Reshaping a nanobody against a YdhG-like protein

A loop tyrosine marks this site, beside strands that present more aromatic rings, a methionine, a histidine and an arginine. The target is a YdhG-like domain-containing protein from Hyphomicrobiales, and the binder is a nanobody. All structures and outcomes here are computational predictions, and none has been measured.

Target sequence: MTDGKLADIDRYIASFPPDAAFILERLRETVHAAAPGITESFKYDMPVFLWGDSHVFYVGGWKKHVGLYPVYPQAPDLEAELAPLRAGKDTVRLVYSKPIPYPLVTRLVKARIKELKARR

Starting nanobody: QVQLQESGGGLVQAGGSLRLSCAASERIDDFLAIGWFRQGPGKEREFAAAINQLLDRTYYADSVKGRFTISRDNDKNTVYLQMNSLKPDDTAVYYCAAMKGRPVEELDEAEAYDYWGQGTQVTVSS

Folding the sequences together gives this model.
């Protein structure tokens, strides 16, 4: 059923195999549940979540993992939890074949929004 | 269709400098990364430098680090490669390349780049 143009993120998620698409949709739901006022946009051929005009992070689906970009260095306790998931200094990799830590993603979203609020 | 056009190549003596330009047919801030690869005589194409626009970071191959500087001018839709302290081993065809939607960890892999220029020759004489 076509109700007009689908959002770019809907088409993006639909382009993945079922296991990856499920994870991407759960991440999308997790991001929106973490704070009010988050919107969606699309750049670099991948979804980005926004708070006002600023990015929270991009979400990229790949063959075996989801990437979150950027995830800046965090306070020591949170960074210790992120360390096994770091693929680079500002990147996080969530491997499809391992449990996805949705509560950790919630904390990352909240931490980023706190940072954005402090800069206003 | 995205088009990339290199210019600024030429002949230079060792120790000299050249500045390469890559003009894009689209706004360059629409690309996740834009970079330079090179292919010397009898060699495979190799990574030289790239800008990751999502992370706002520059990356260089070890062989050019400290001598080459990549930069951009968004108003002119152009990316530059400033090449200083050139060596004969820098002799190559230099290619501009761009990517839109790939893992950000693959900047030095040619297969990750979707768009390529035709190349410009740089020749460094002894």
């Amino acid at each position: 059923m076509t109700d007009g143009k689908l959002a770019d993120i809907d088409r993006y998620i639909a382009s993945f195999p079922p296991d990856a698409a499920f994870i991407l949709e759960r991440l999308r739901e997790t991001v929106h549940a973490a704070a009010p006022g988050i919107t969606e946009s699309f750049k670099y051929d991948m979804p980005v979540f926004l708070w006002g005009d600023s990015h929270v992070f991009y979400v990229g689906g790949w063959k075996k993992h989801v990437g979150l970009y950027p995830v800046y260095p965090q306070a020591p306790d949170l960074e210790a939890e992120l360390a096994p998931l770091r693929a680079g200094k500002d990147t996080v990799r969530l491997v499809y074949s391992k449990p996805i830590p949705y509560p950790l993603v919630t904390r990352l979203v909240k931490a980023r929004i706190k940072e954005l609020k402090a800069r206003r | 269709q995205v088009q990339l056009q290199e210019s600024g190549g030429g002949l230079v003596q060792a120790g000299g400098s050249l500045r390469l330009s890559c003009a894009a047919s689209e706004r360059i801030d629409d690309f996740l990364a834009i970079g330079w690869f090179r292919q010397g005589p009898g060699k495979e194409r190799e990574f030289a430098a790239a800008i990751n626009q999502l992370l706002d970071r520059t990356y260089y191959a070890d062989s050019v680090k400290g001598r080459f500087t990549i930069s951009r001018d968004n108003d002119k839709n152009t990316v530059y490669l400033q090449m200083n302290s050139l060596k004969p081993d820098d002799t190559a065809v230099y290619y501009c390349a761009a990517m839109k939607g790939r893992p950000v960890e693959e900047l030095d892999e040619a297969e990750a780049y979707d768009y390529w220029g035709q190349g410009t020759q740089v020749t460094v004489s002894s």

Numbering runs sequentially along each chain, without an antibody scheme. Residues belong to the binder unless marked as the target's. Initially, L32 of CDR1 and L54 of CDR2 meet that loop tyrosine, target Y44, while CDR3 lies across target W62 and Y69. Each step modifies the incumbent, the best design so far.

Step 1, K100R, scores about level with the start. The CDR3 lysine only grazes target Y44 and D45, whereas arginine rests against D45. The positive charge is conserved and the closer contact brings no evident benefit, so lysine stays.

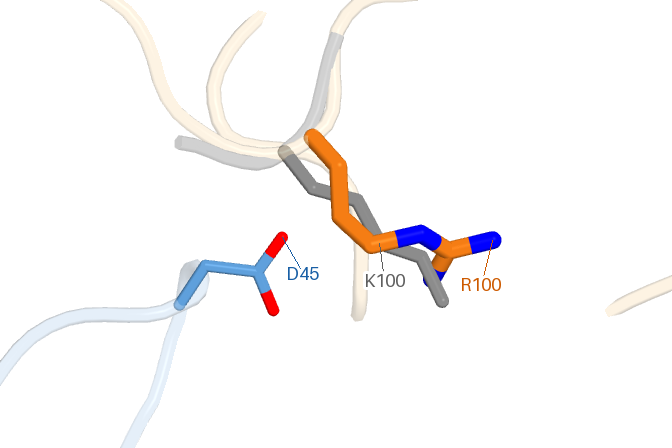
K100R beside target D45, with the old side chain gray, the new one orange and target residues blue. Throughout, dashed lines are the polar contacts of just the one model drawn; the description keeps to bonds found in a majority of the models.

Step 2, R102G, is predicted to strengthen binding and becomes the incumbent. Both arginine and glycine make only glancing contact with target M46 and W62, so the contacts do not explain the gain. Possibly CDR3 settles more easily without a side chain here, or benefits from the backbone angles that glycine allows.

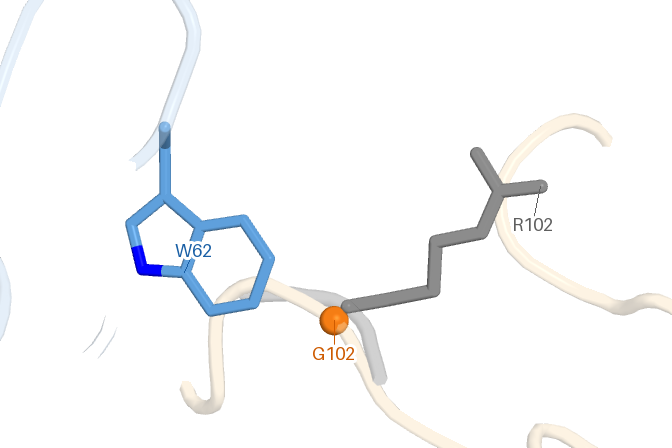
R102G near target W62.

Step 3, D29G+L32Y, scores below the incumbent and is dropped. Y32 keeps the leucine's contact with target Y44 and reaches target M46, while the backbones of G29 and G102 gain hydrogen bonds to target Y44. L54 and P103 also meet target M46, but V104 leaves target Y69. That loss may outweigh the additions, though neither substitution can be blamed alone.

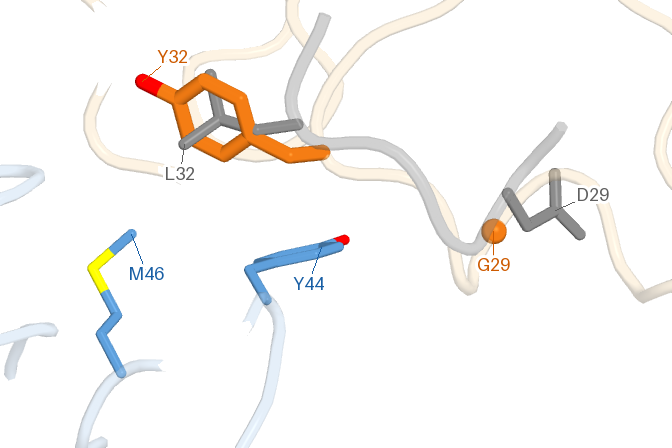
D29G+L32Y with target Y44 and M46.

Step 4, V104Y, is expected to give a weaker binder. Tyrosine lies against target Y69 as valine does, and L54 adds a contact with target P70. No lost contact accounts for the result; perhaps the space suits a compact aliphatic group better than a large ring. Valine is retained.

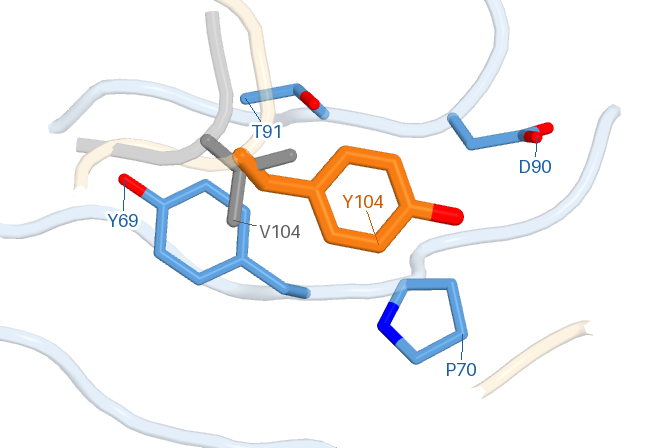
V104Y among target Y69, P70, D90 and T91.

Step 5, Q53N+M99R+G102R+E105D, is far inferior by the score and is discarded. In the incumbent, E105 hydrogen-bonds to target H65 and Y69 and forms a salt bridge with target R93. Aspartate, a methylene shorter, keeps only the salt bridge. V104 also loses target Y69, although R102 gains bonds to the target backbone at Y44 and G61. Neither N53 nor R99 engages the target. The shortened acid is a plausible cause, but it is not isolated here.

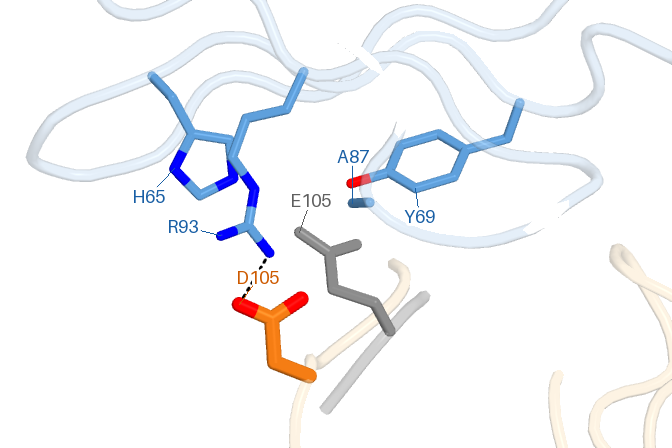
E105D with target H65, Y69, A87 and R93.

Step 6, D29S, leaves predicted binding essentially unchanged, and the incumbent stands. Serine skims target K43 and Y44 just as aspartate does, which suggests that the negative charge contributes little despite the nearby lysine.

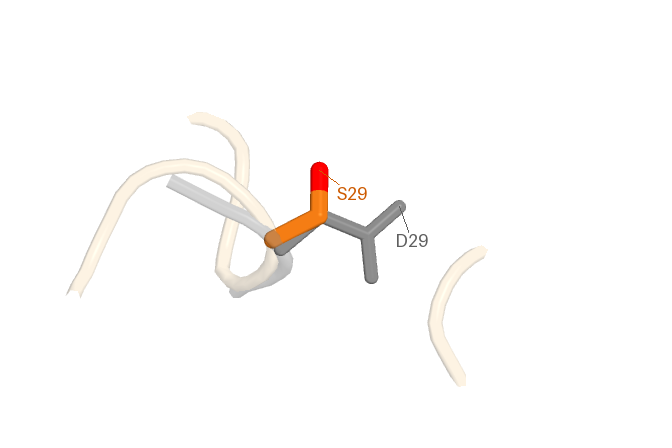
D29S, with no target residue close enough to be drawn.

Step 7, G102T, scores far below the incumbent, so glycine remains. Threonine adds faint contacts with target Y44 and G61 to those with M46 and W62, and nothing is visibly lost. Since glycine also outscores arginine, I suspect that this position needs minimal bulk or a flexible backbone, and a beta-branched residue offers neither.

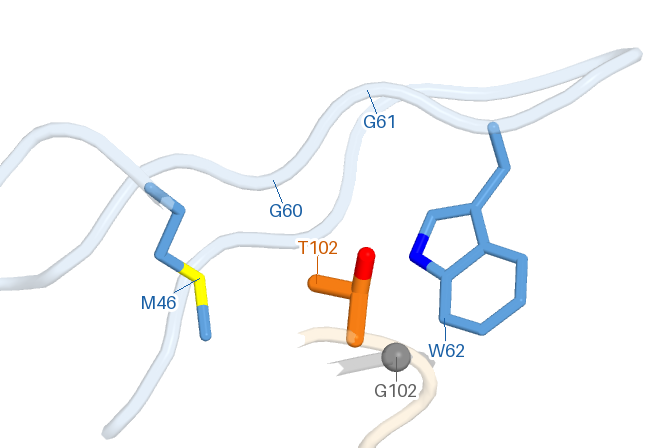
G102T near target M46, G60, G61 and W62.

Step 8, L32Y+L54F, is predicted to weaken binding greatly and is set aside. Both leucines normally touch target Y44, and L54 also nestles against target Y58 and Y69. The variant cannot be placed reliably on the target, so its contacts cannot be read. Larger rings may overcrowd this already aromatic patch.

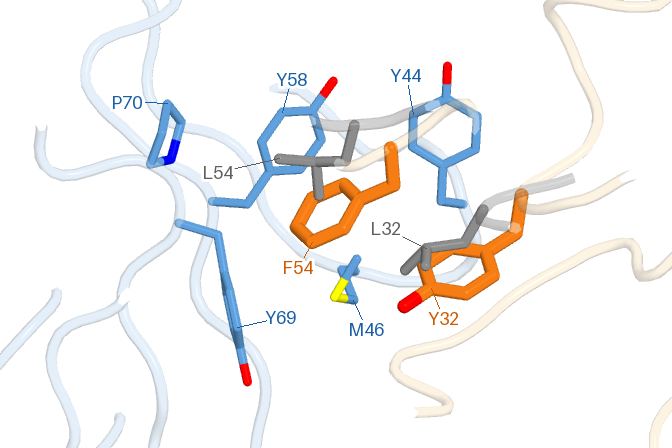
L32Y+L54F with target Y44, M46, Y58, Y69 and P70.

Step 9, K100R+P103H, scores above the incumbent, and both substitutions are carried forward. R100 remains at the fringe of target Y44 and D45, and H103 touches target W62 less than proline does. The gains lie elsewhere: the backbones of D29 and G102 hydrogen-bond to target Y44, and V104 reaches target M46. Removing proline may let the loop reseat. K100R alone is neutral in step 1, which points toward P103H, although that test has a different background.

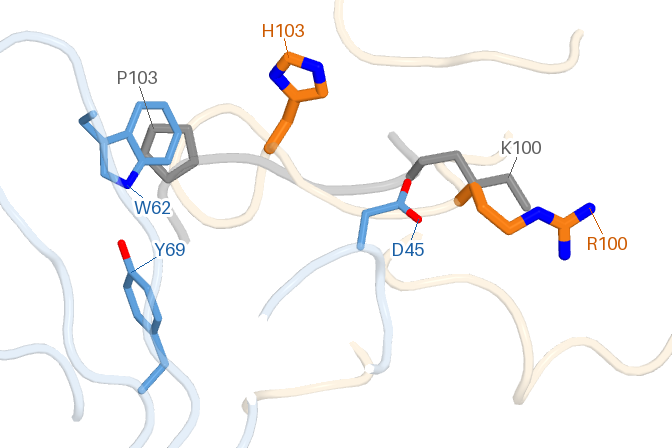
K100R+P103H with target D45, W62 and Y69.

Step 10, E105F, is expected to make a much weaker binder and is not kept. The glutamate by now hydrogen-bonds to target W62, H65 and Y69 while pairing with target R93. Phenylalanine lies against target Y69, A87 and T91 but can supply neither those bonds nor the charge. Despite its aromatic surroundings, this spot appears to call for a carboxylate.

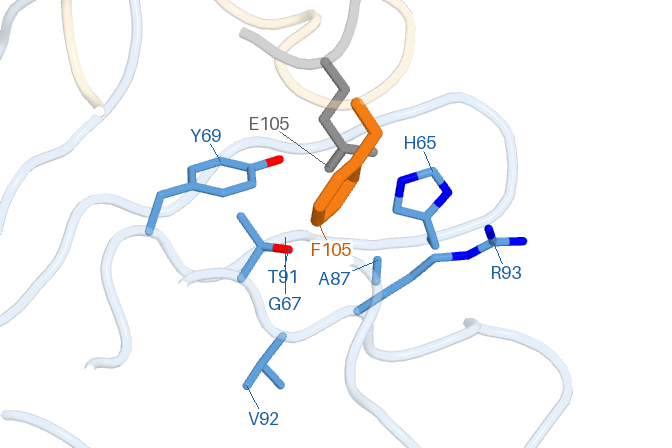
E105F among target H65, Y69, A87, T91 and R93.

Step 11, D29S+Q53N+E106V+L107V, is superior by the score, and the whole set enters the incumbent. S29 keeps the backbone bond to target Y44, and N53 brushes that tyrosine as glutamine does. V106 takes over the glutamate's contact with target W62, while position 107 still has no lasting partner. These unchanged contacts leave the gain unexplained. Valine may suit the indole better than an acid, but no single substitution can take the credit.

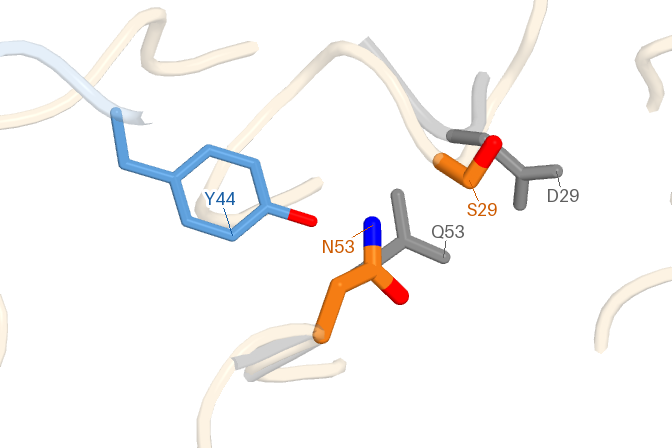
D29S+Q53N around target Y44.

Step 12, L55F+G102R+H103P+V104I, scores far below the incumbent and is rejected. F55 extends from target P70 to Y69 and D90, I104 keeps valine's partners, and P103 stays marginal to target W62. R102 leans on target W62 and bonds to the backbone of target G61, but the main-chain bond to target Y44 disappears. Meanwhile E105 loses target W62 and H65 and bonds to target T91. Restoring arginine and proline may displace CDR3 enough to disturb the glutamate.

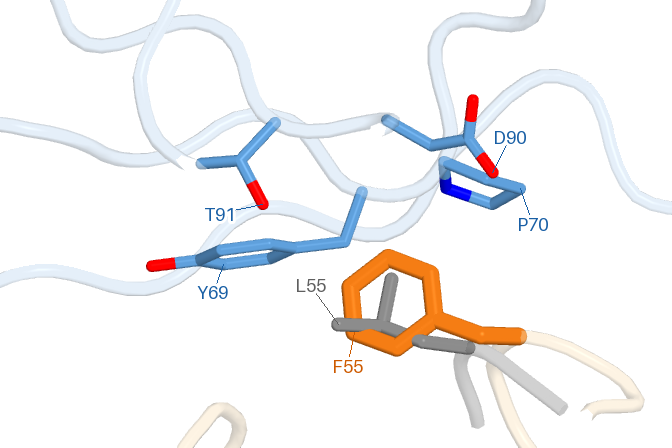
L55F with target Y69, P70, D90 and T91.

Step 13, L54V+E105Y, is predicted to weaken binding sharply, and the incumbent holds. V54 retains leucine's aromatic partners and adds target M46. Y105 still touches target W62 and Y69, but the glutamate's hydrogen bonds and salt bridge are gone. V106 also loses target W62, and L55 shifts from target P70 to T91. The lost polar network seems the likelier cause, given E105F, though L54V may contribute.

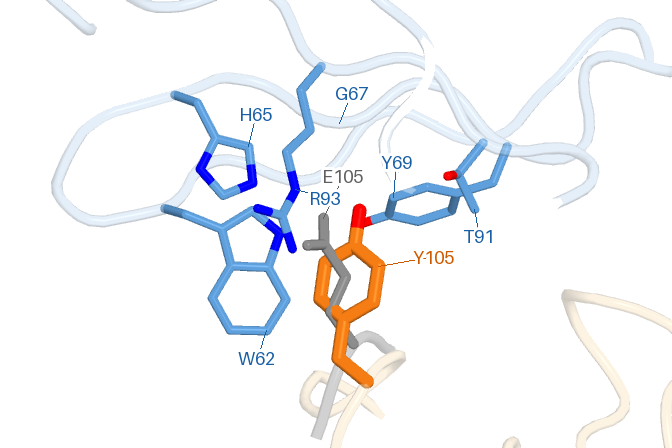
E105Y among target W62, H65, Y69, T91 and R93.

Step 14, M99L+V106S+A110P+A112V, roughly ties with the incumbent and is not adopted. Positions 99, 110 and 112 make no sustained target contact before or after. Serine at 106 loosens the contact with target W62, suggesting that a hydrophobic group there is dispensable, unless the other substitutions compensate.

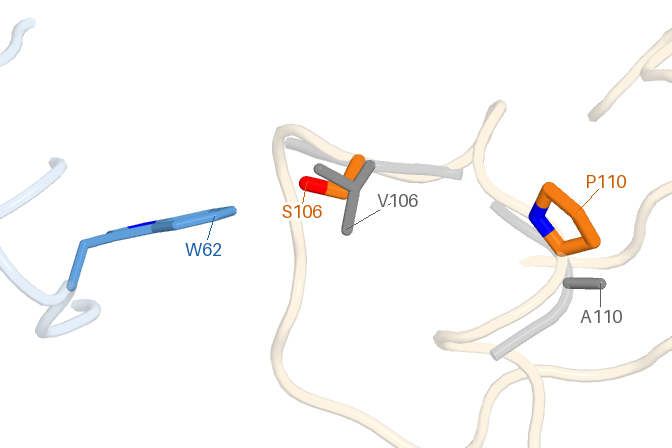
V106S+A110P with target W62.

Step 15, R100F+G101R, is much inferior by the score and is abandoned. F100 only grazes target Y44, while R101 turns glycine's light touch on target D45 into a salt bridge. However, G102 loses its backbone bond to target Y44, E105 its bond to target W62, and R57 its contact with target K89. The new charge pair seems to come at the expense of the wider fit.

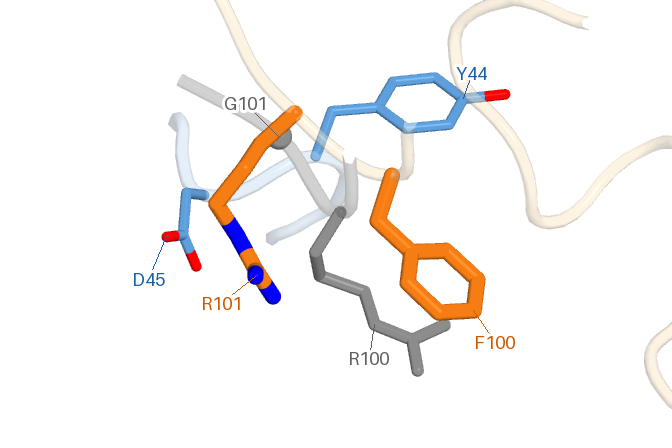
R100F+G101R beside target Y44 and D45.

The best design overall is the incumbent from step 11, which carries D29S+Q53N+K100R+R102G+P103H+E106V+L107V. It scores far above the start, and its interface is predicted with confidence.

Final nanobody: QVQLQESGGGLVQAGGSLRLSCAASERISDFLAIGWFRQGPGKEREFAAAINNLLDRTYYADSVKGRFTISRDNDKNTVYLQMNSLKPDDTAVYYCAAMRGGHVEVVDEAEAYDYWGQGTQVTVSS

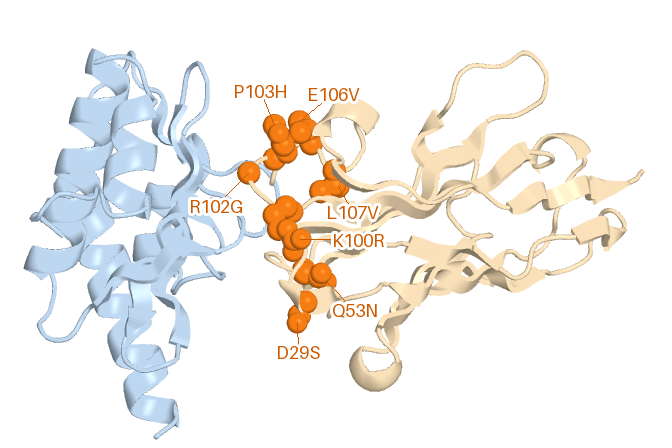
The whole final complex, with the target pale blue, the binder pale orange and side chains that differ from the start as orange spheres.

For this target, the predictions most clearly favor glutamate at binder position 105 and glycine at 102. The glutamate reaches target W62, H65, Y69 and R93, and every design with a shorter acid or a ring there scores far lower. The backbones of G102 and S29 bond to target Y44, although such bonds also appear in losing designs and are not sufficient alone.

Around these, the models favor modest aliphatic side chains: L32 on target Y44, L54 among target Y44, Y58 and Y69, L55 on target P70, and V104 against target M46 and Y69. R57 supplies a salt bridge to target D90 but is never varied, while the side chains at 29 and 106 look more forgiving. The predictions argue against adding bulk at 102, replacing E105 or putting tyrosine at 104. Less certainly, because they are tested only in combinations, they also disfavor arginine at 101 and aromatic rings at 32, 54, 55 and 100.